# A helical minibinder on a bacterial HEPN domain

The starting design was a 92-residue minibinder that laid its first and fourth helices across a mostly helical face of a bacterial HEPN domain-containing protein.

Target: MRDETVEWITQAEYDIDTAQAMFDAGRYIYSVFMSHLAIEKSLKAMVVEYLGEAPPKTHNLIYLLKLCKVELSDSQVRFIAQLNTAAVAIRYPDELKILIEQYPSSIAEKYLENAREVVKCLKQKAN

Starting binder: GESSVLLSERFIEDFIEFLEWLVEIFEDYANDPELSEEARKLAKKFSDELKKIIKAAHSSSDDDYEKSLSAFNDKFLDKLDKKLLEFASASQ

The binder's first helix ran from the target's Y14 and T18, past F33 and H59, to R91 and P93. Its fourth helix covered the target's R27, Y30 and I100. Every structure and effect described here was a model's prediction, untested by experiment. Each mutant was compared with the reference, the best design up to that point.

## The ends of the first helix

We began with Y to F at position 29. The binder's tyrosine rested on the target's R91 and P93 and hydrogen-bonded to the backbone of I90 and R91. The mutation was predicted to leave complex formation about the same, so the reference stood. Phenylalanine kept the packing without the hydrogen bonds, which suggested that the ring mattered more than the hydroxyl.

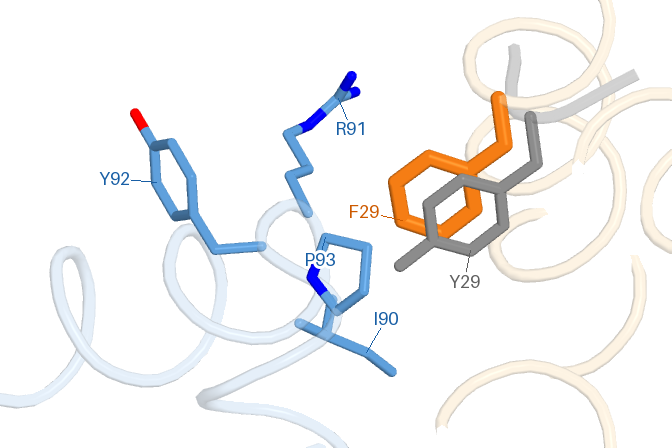
Y to F at position 29 beside the target's I90, R91, Y92 and P93, with the old side chain gray, the new one orange and target residues blue. Here and below, any dashes link polar atoms that lie close in one sampled model; the description keeps to bonds found in a majority of the models.

Next came R to Y at position 10, where the arginine lay against the target's Y14. Predicted binding was better than that of the reference, and this mutant took its place. The tyrosine also leaned on Y14, and an aromatic ring may have made a better partner there than a flexible, charged chain.

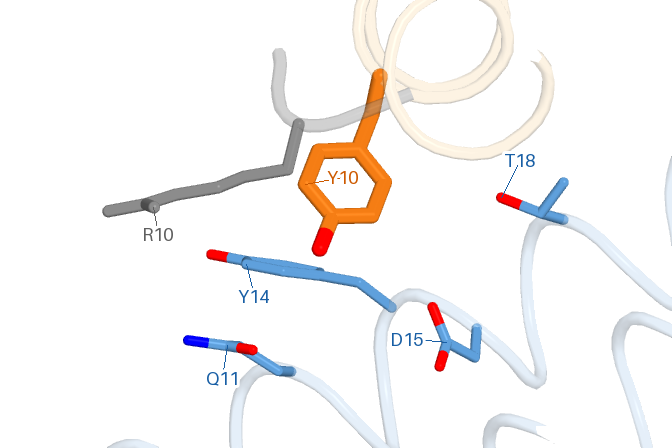
R to Y at position 10, with the target's Q11, Y14, D15 and T18.

## Around the target's R91 and P93

We then evaluated L to V at position 35, a loop leucine that touched the target's R91. The result was a looser predicted binder than the reference. Valine made no lasting contact with the target, probably because it was too short to reach the arginine.

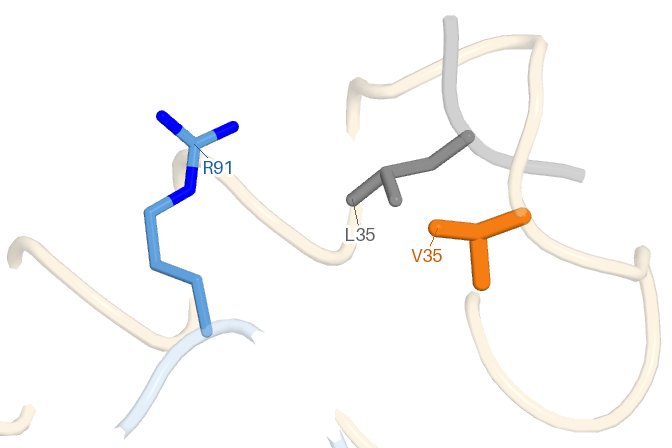
L to V at position 35, with the target's R91.

A to V at position 88 changed an alanine that sat on the target's P93. In silico, this lowered affinity. Valine met the target's K97 instead, while the binder's F15 left M22 and its D74 left R27. Such distant losses suggested that the extra bulk had shifted the whole binder.

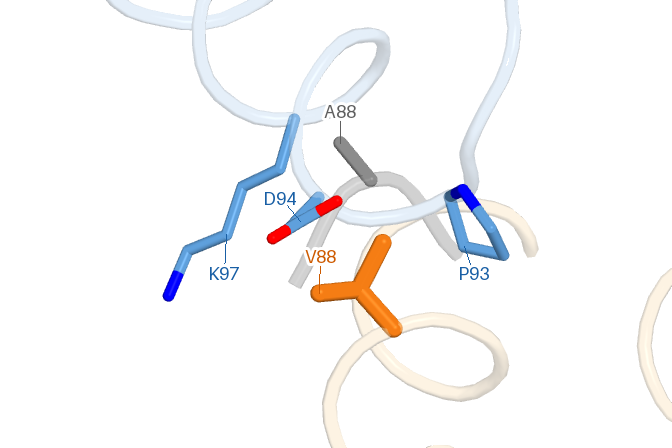
A to V at position 88, with the old binder laid onto the new pose near the target's P93, D94 and K97.

One mutant paired L to K at position 22 with F to L at position 87. The leucine only grazed the target's I90, and the phenylalanine lay on I90 and R91. Together, the mutations were predicted to strongly disfavor complex formation. No reliable pose emerged. A charge in nonpolar surroundings or the loss of the ring could each have been responsible.

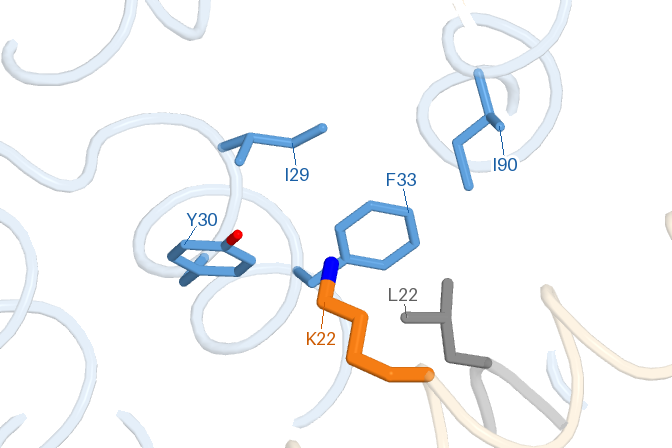
L to K at position 22, laid onto the earlier design's pose near the target's I29, Y30, F33 and I90.

## The patch around the target's T18

F to K at position 11 came with L to H at position 80. The phenylalanine covered the target's T18 and M22, and the leucine rested on its Y30. Predicted binding was far worse than that of the reference. The binder had no dependable placement, plausibly because two greasy contacts had turned polar at once.

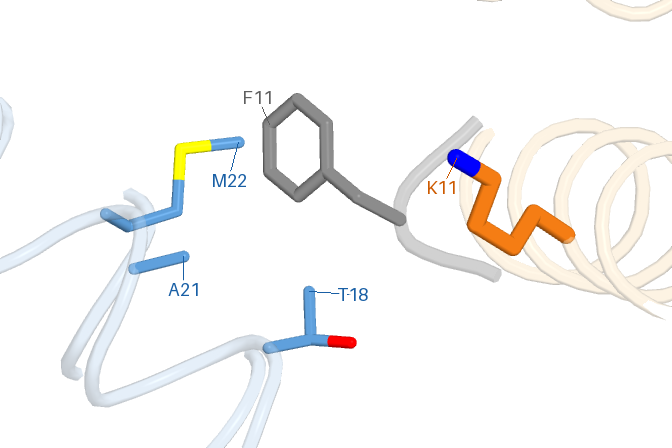
F to K at position 11, laid onto the earlier design's pose near the target's T18, A21 and M22.

We next evaluated F to L at position 11 with D to S at position 14. The phenylalanine lay on the target's T18 and M22. The aspartate touched the target's M34 and hydrogen-bonded to T18, close to the like charge of D15. This was a far tighter predicted binder, and it became the reference.

Leucine settled against the target's Y14, D17 and T18, and serine hydrogen-bonded to both D15 and T18. Trading a repulsion for a hydrogen bond was an attractive explanation, but the leucine's better fit may have counted too, and neither mutation was tried alone.

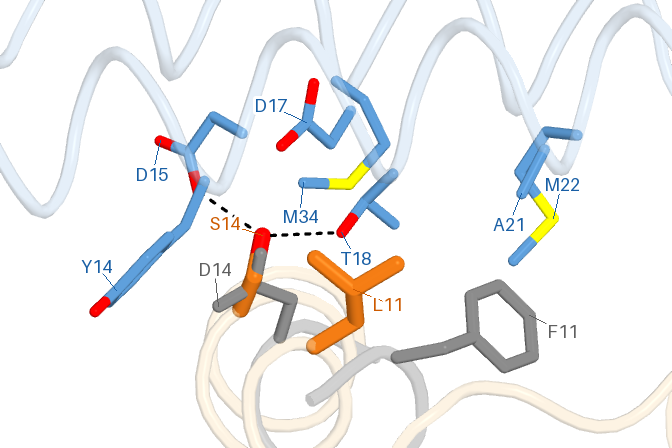
F to L at position 11 and D to S at position 14, with the target's Y14, D15, D17, T18, A21, M22 and M34.

## The central pocket and the fourth helix

W to L at position 21 was combined with D to Y at position 78. The tryptophan lay among the target's F33, H36, L37, H59 and A87, and the aspartate formed a salt bridge with its R27. Computed affinity fell sharply. Leucine reached only L37 and H59, and tyrosine found no stable partner. The emptier pocket and the missing salt bridge may both have contributed.

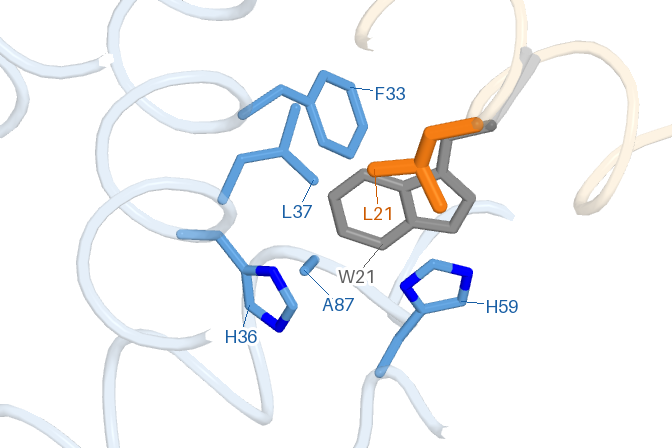
W to L at position 21, with the target's F33, H36, L37, H59 and A87.

S to N at position 91 altered a serine that touched the target's P93. The model indicated that this disfavored complex formation. Asparagine still touched P93, although the binder's D74 lost its bonds to the target's R27. The local contacts offered no clear explanation.

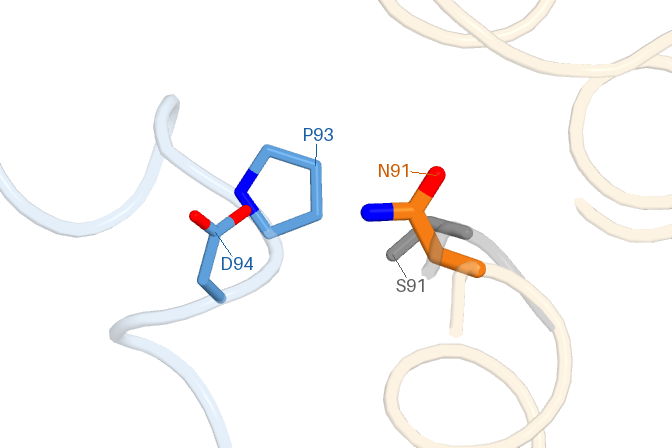
S to N at position 91, with the target's P93 and D94.

With L to R at position 84, we came to a leucine seated on the target's Y30 and I100. Predicted binding was much worse than that of the reference, and the model could not settle on a pose. A long, charged side chain was probably hard to bury against this hydrophobic patch.

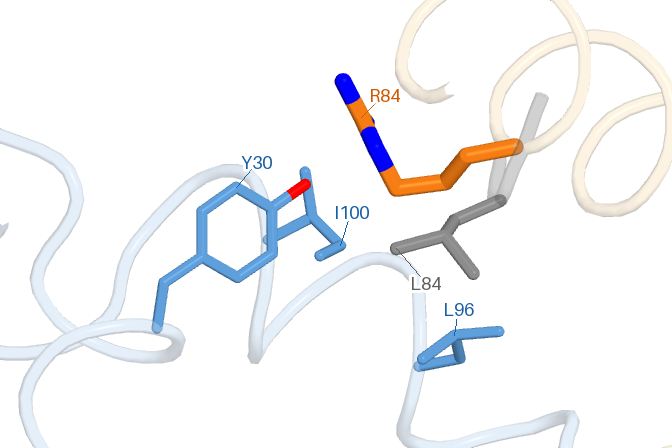
L to R at position 84, laid onto the earlier design's pose near the target's Y30, L96 and I100.

Another mutant carried Y to I at position 10 and L to Y at position 85. The old tyrosine leaned on the target's Y14, and the leucine on its K97, I100 and E101. The model judged this a looser binder than the reference. Isoleucine still touched Y14, while the new tyrosine gained a hydrogen bond to E101 but left I100. That bond apparently did not make up for poorer packing at one or both sites.

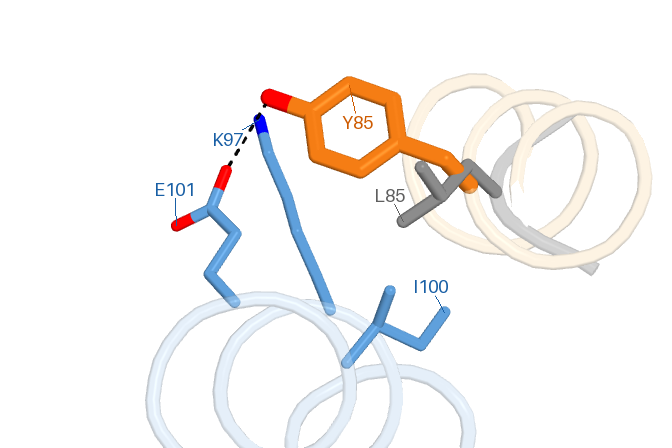
L to Y at position 85, with the target's K97, I100 and E101.

D to L at position 74 replaced an aspartate that held the target's R27 through a salt bridge and a backbone hydrogen bond. In silico, affinity rose, and this mutant became the reference. Leucine merely brushed the target's A25 and R27, so the contacts did not explain the gain. With the binder's D78 and D81 nearby, another acid may have been surplus, and leucine generally suits a helix better than aspartate does.

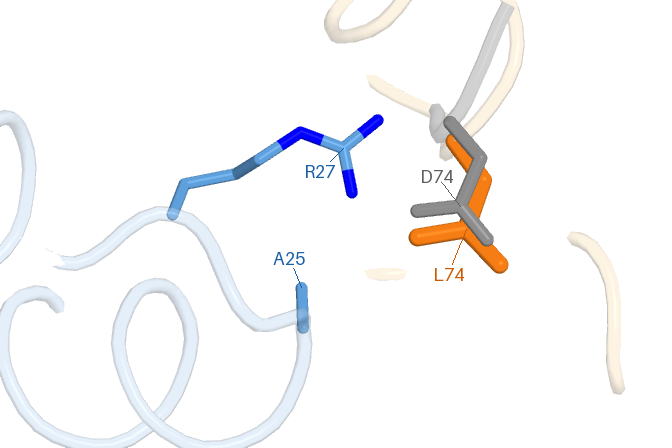
D to L at position 74, with the target's A25 and R27.

## Around the target's F33 and M22

W to F at position 21 again concerned the tryptophan among the target's F33, H36, L37, H59 and A87. The mutation was predicted to disfavor complex formation. Phenylalanine touched only F33 and H59, and the binder's I25 also came away from F33. The smaller ring seemed to fill the pocket less well.

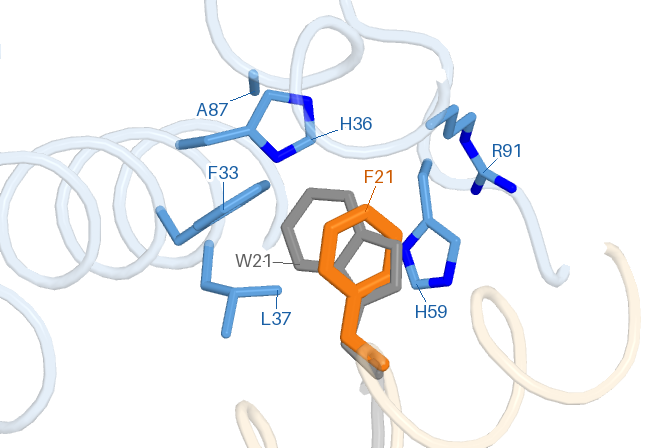
W to F at position 21, with the target's F33, H36, L37, H59, A87 and R91.

L to F at position 22 came with L to F at position 77. The first leucine skimmed the target's I90, and the second lay on its M22, R27 and Y30. Modelled binding was far worse than that of the reference. The binder's F22 reached F33 and I90, but its F77 lost R27, and its L11 and S14 drew away from the target's Y14. One or both rings may have pushed the first helix out of place.

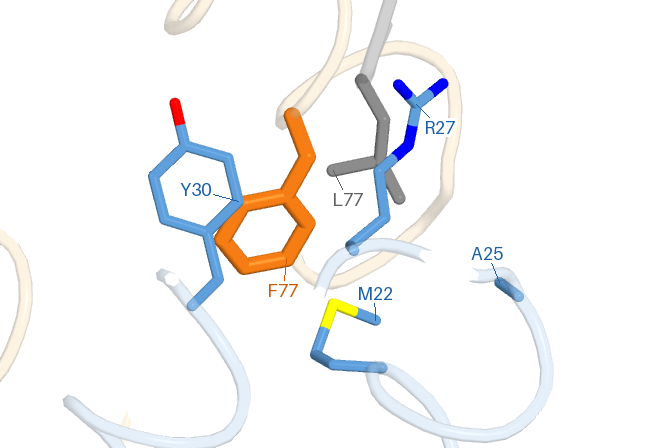
L to F at position 77, with the target's M22, A25, R27 and Y30.

## Along the first helix

We evaluated L to G at position 7 together with Y to F at position 29. The loop leucine lightly touched the target's T18, A21 and M22. The tyrosine lay on the target's R91 and P93 and hydrogen-bonded to the backbone from I90 to Y92. The result was a tighter predicted binder, which became the reference.

Glycine made no persistent contact, and phenylalanine kept the ring's packing, so no new interaction at either site accounted for the gain. The earlier neutral result at position 29 hinted at a role for glycine, but it came from a different reference.

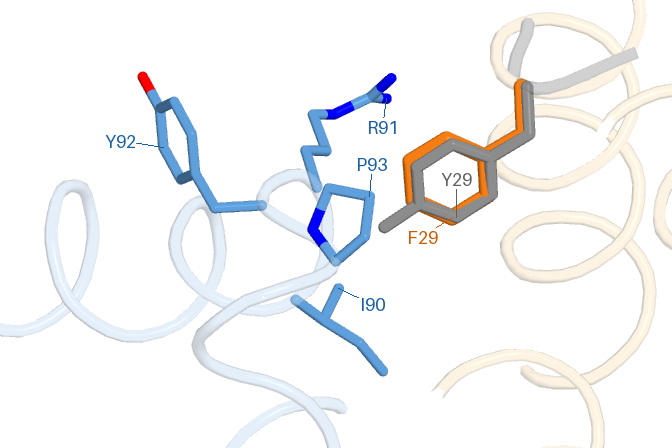
Y to F at position 29, with the target's I90, R91, Y92 and P93.

W to F at position 21 was then joined by N to M at position 73. The tryptophan now touched the target's F33, H36, L37 and H59, and the loop asparagine had no regular partner. Computed affinity dropped steeply. Methionine reached the target's A21 and M22, but the binder's F21 and I25 both lost F33, and the salt bridge to the target's R91 passed from D28 to D32. The added contact may have unsettled a pose already short of the larger ring.

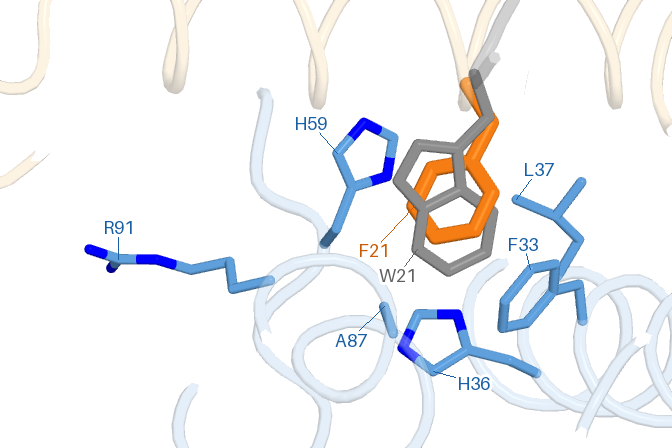
W to F at position 21, with the target's F33, H36, L37, H59, A87 and R91.

W to F at position 21 was also paired with E to S at position 17. The tryptophan occupied the same pocket, and the glutamate formed a salt bridge with the target's K41 while lying near its acidic D15. The pair was predicted to leave complex formation roughly unchanged, so the reference stayed. Phenylalanine touched F33 and H59, and serine hydrogen-bonded to K41. Relief of repulsion from D15 may have offset the smaller ring, though the serine was never tried alone.

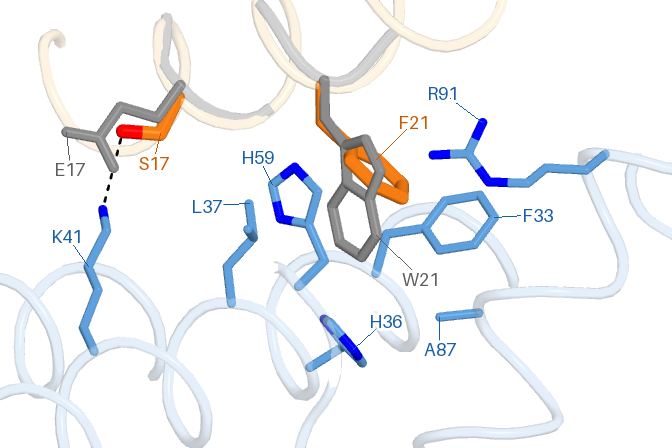
E to S at position 17 and W to F at position 21, with the target's F33, H36, L37, K41, H59, A87 and R91.

## What the target asked of a binder

The best design carried G7, Y10, L11, S14, F29 and L74. It was predicted to bind far better than the start, with a confidently modelled interface.

Final binder: GESSVLGSEYLIESFIEFLEWLVEIFEDFANDPELSEEARKLAKKFSDELKKIIKAAHSSSDDDYEKSLSAFNLKFLDKLDKKLLEFASASQ

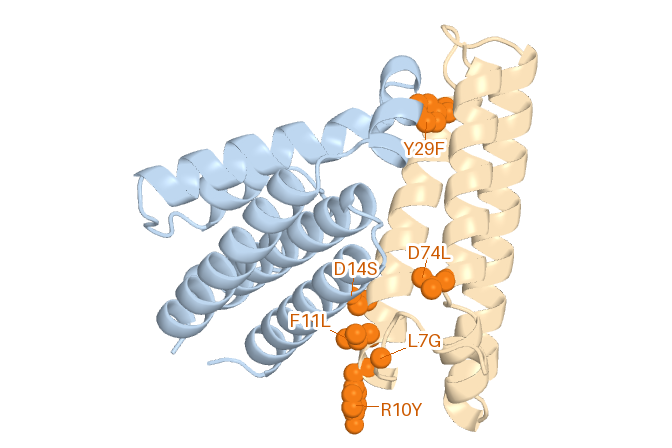
The whole final complex, with the target pale blue, the binder pale orange and side chains that differ from the start as orange spheres.

The predictions favored a hydrophobic center, with the binder's W21 in the pocket by the target's F33 and H59, and its L84 on Y30 and I100. The binder's F18, L77, L80 and L85 extended that surface. Salt bridges from its D28 to the target's R91, and from its D78 and D81 to R27, remained, whereas position 74 did better with leucine.

Near the target's Y14 and D15, the predictions favored an aromatic ring at binder position 10, and leucine at 11 together with a small, neutral hydrogen-bonding residue at 14. Near the target's R91 and P93, they favored leucine at 35 and small residues at 88 and 91, and accepted either ring at 29.

They argued against a charge at position 84 and against shrinking W21, which was tolerated only alongside S17. Paired mutations also cautioned, less directly, against lysine at 11 or 22, histidine at 80, and bulkier side chains at 22 and 77.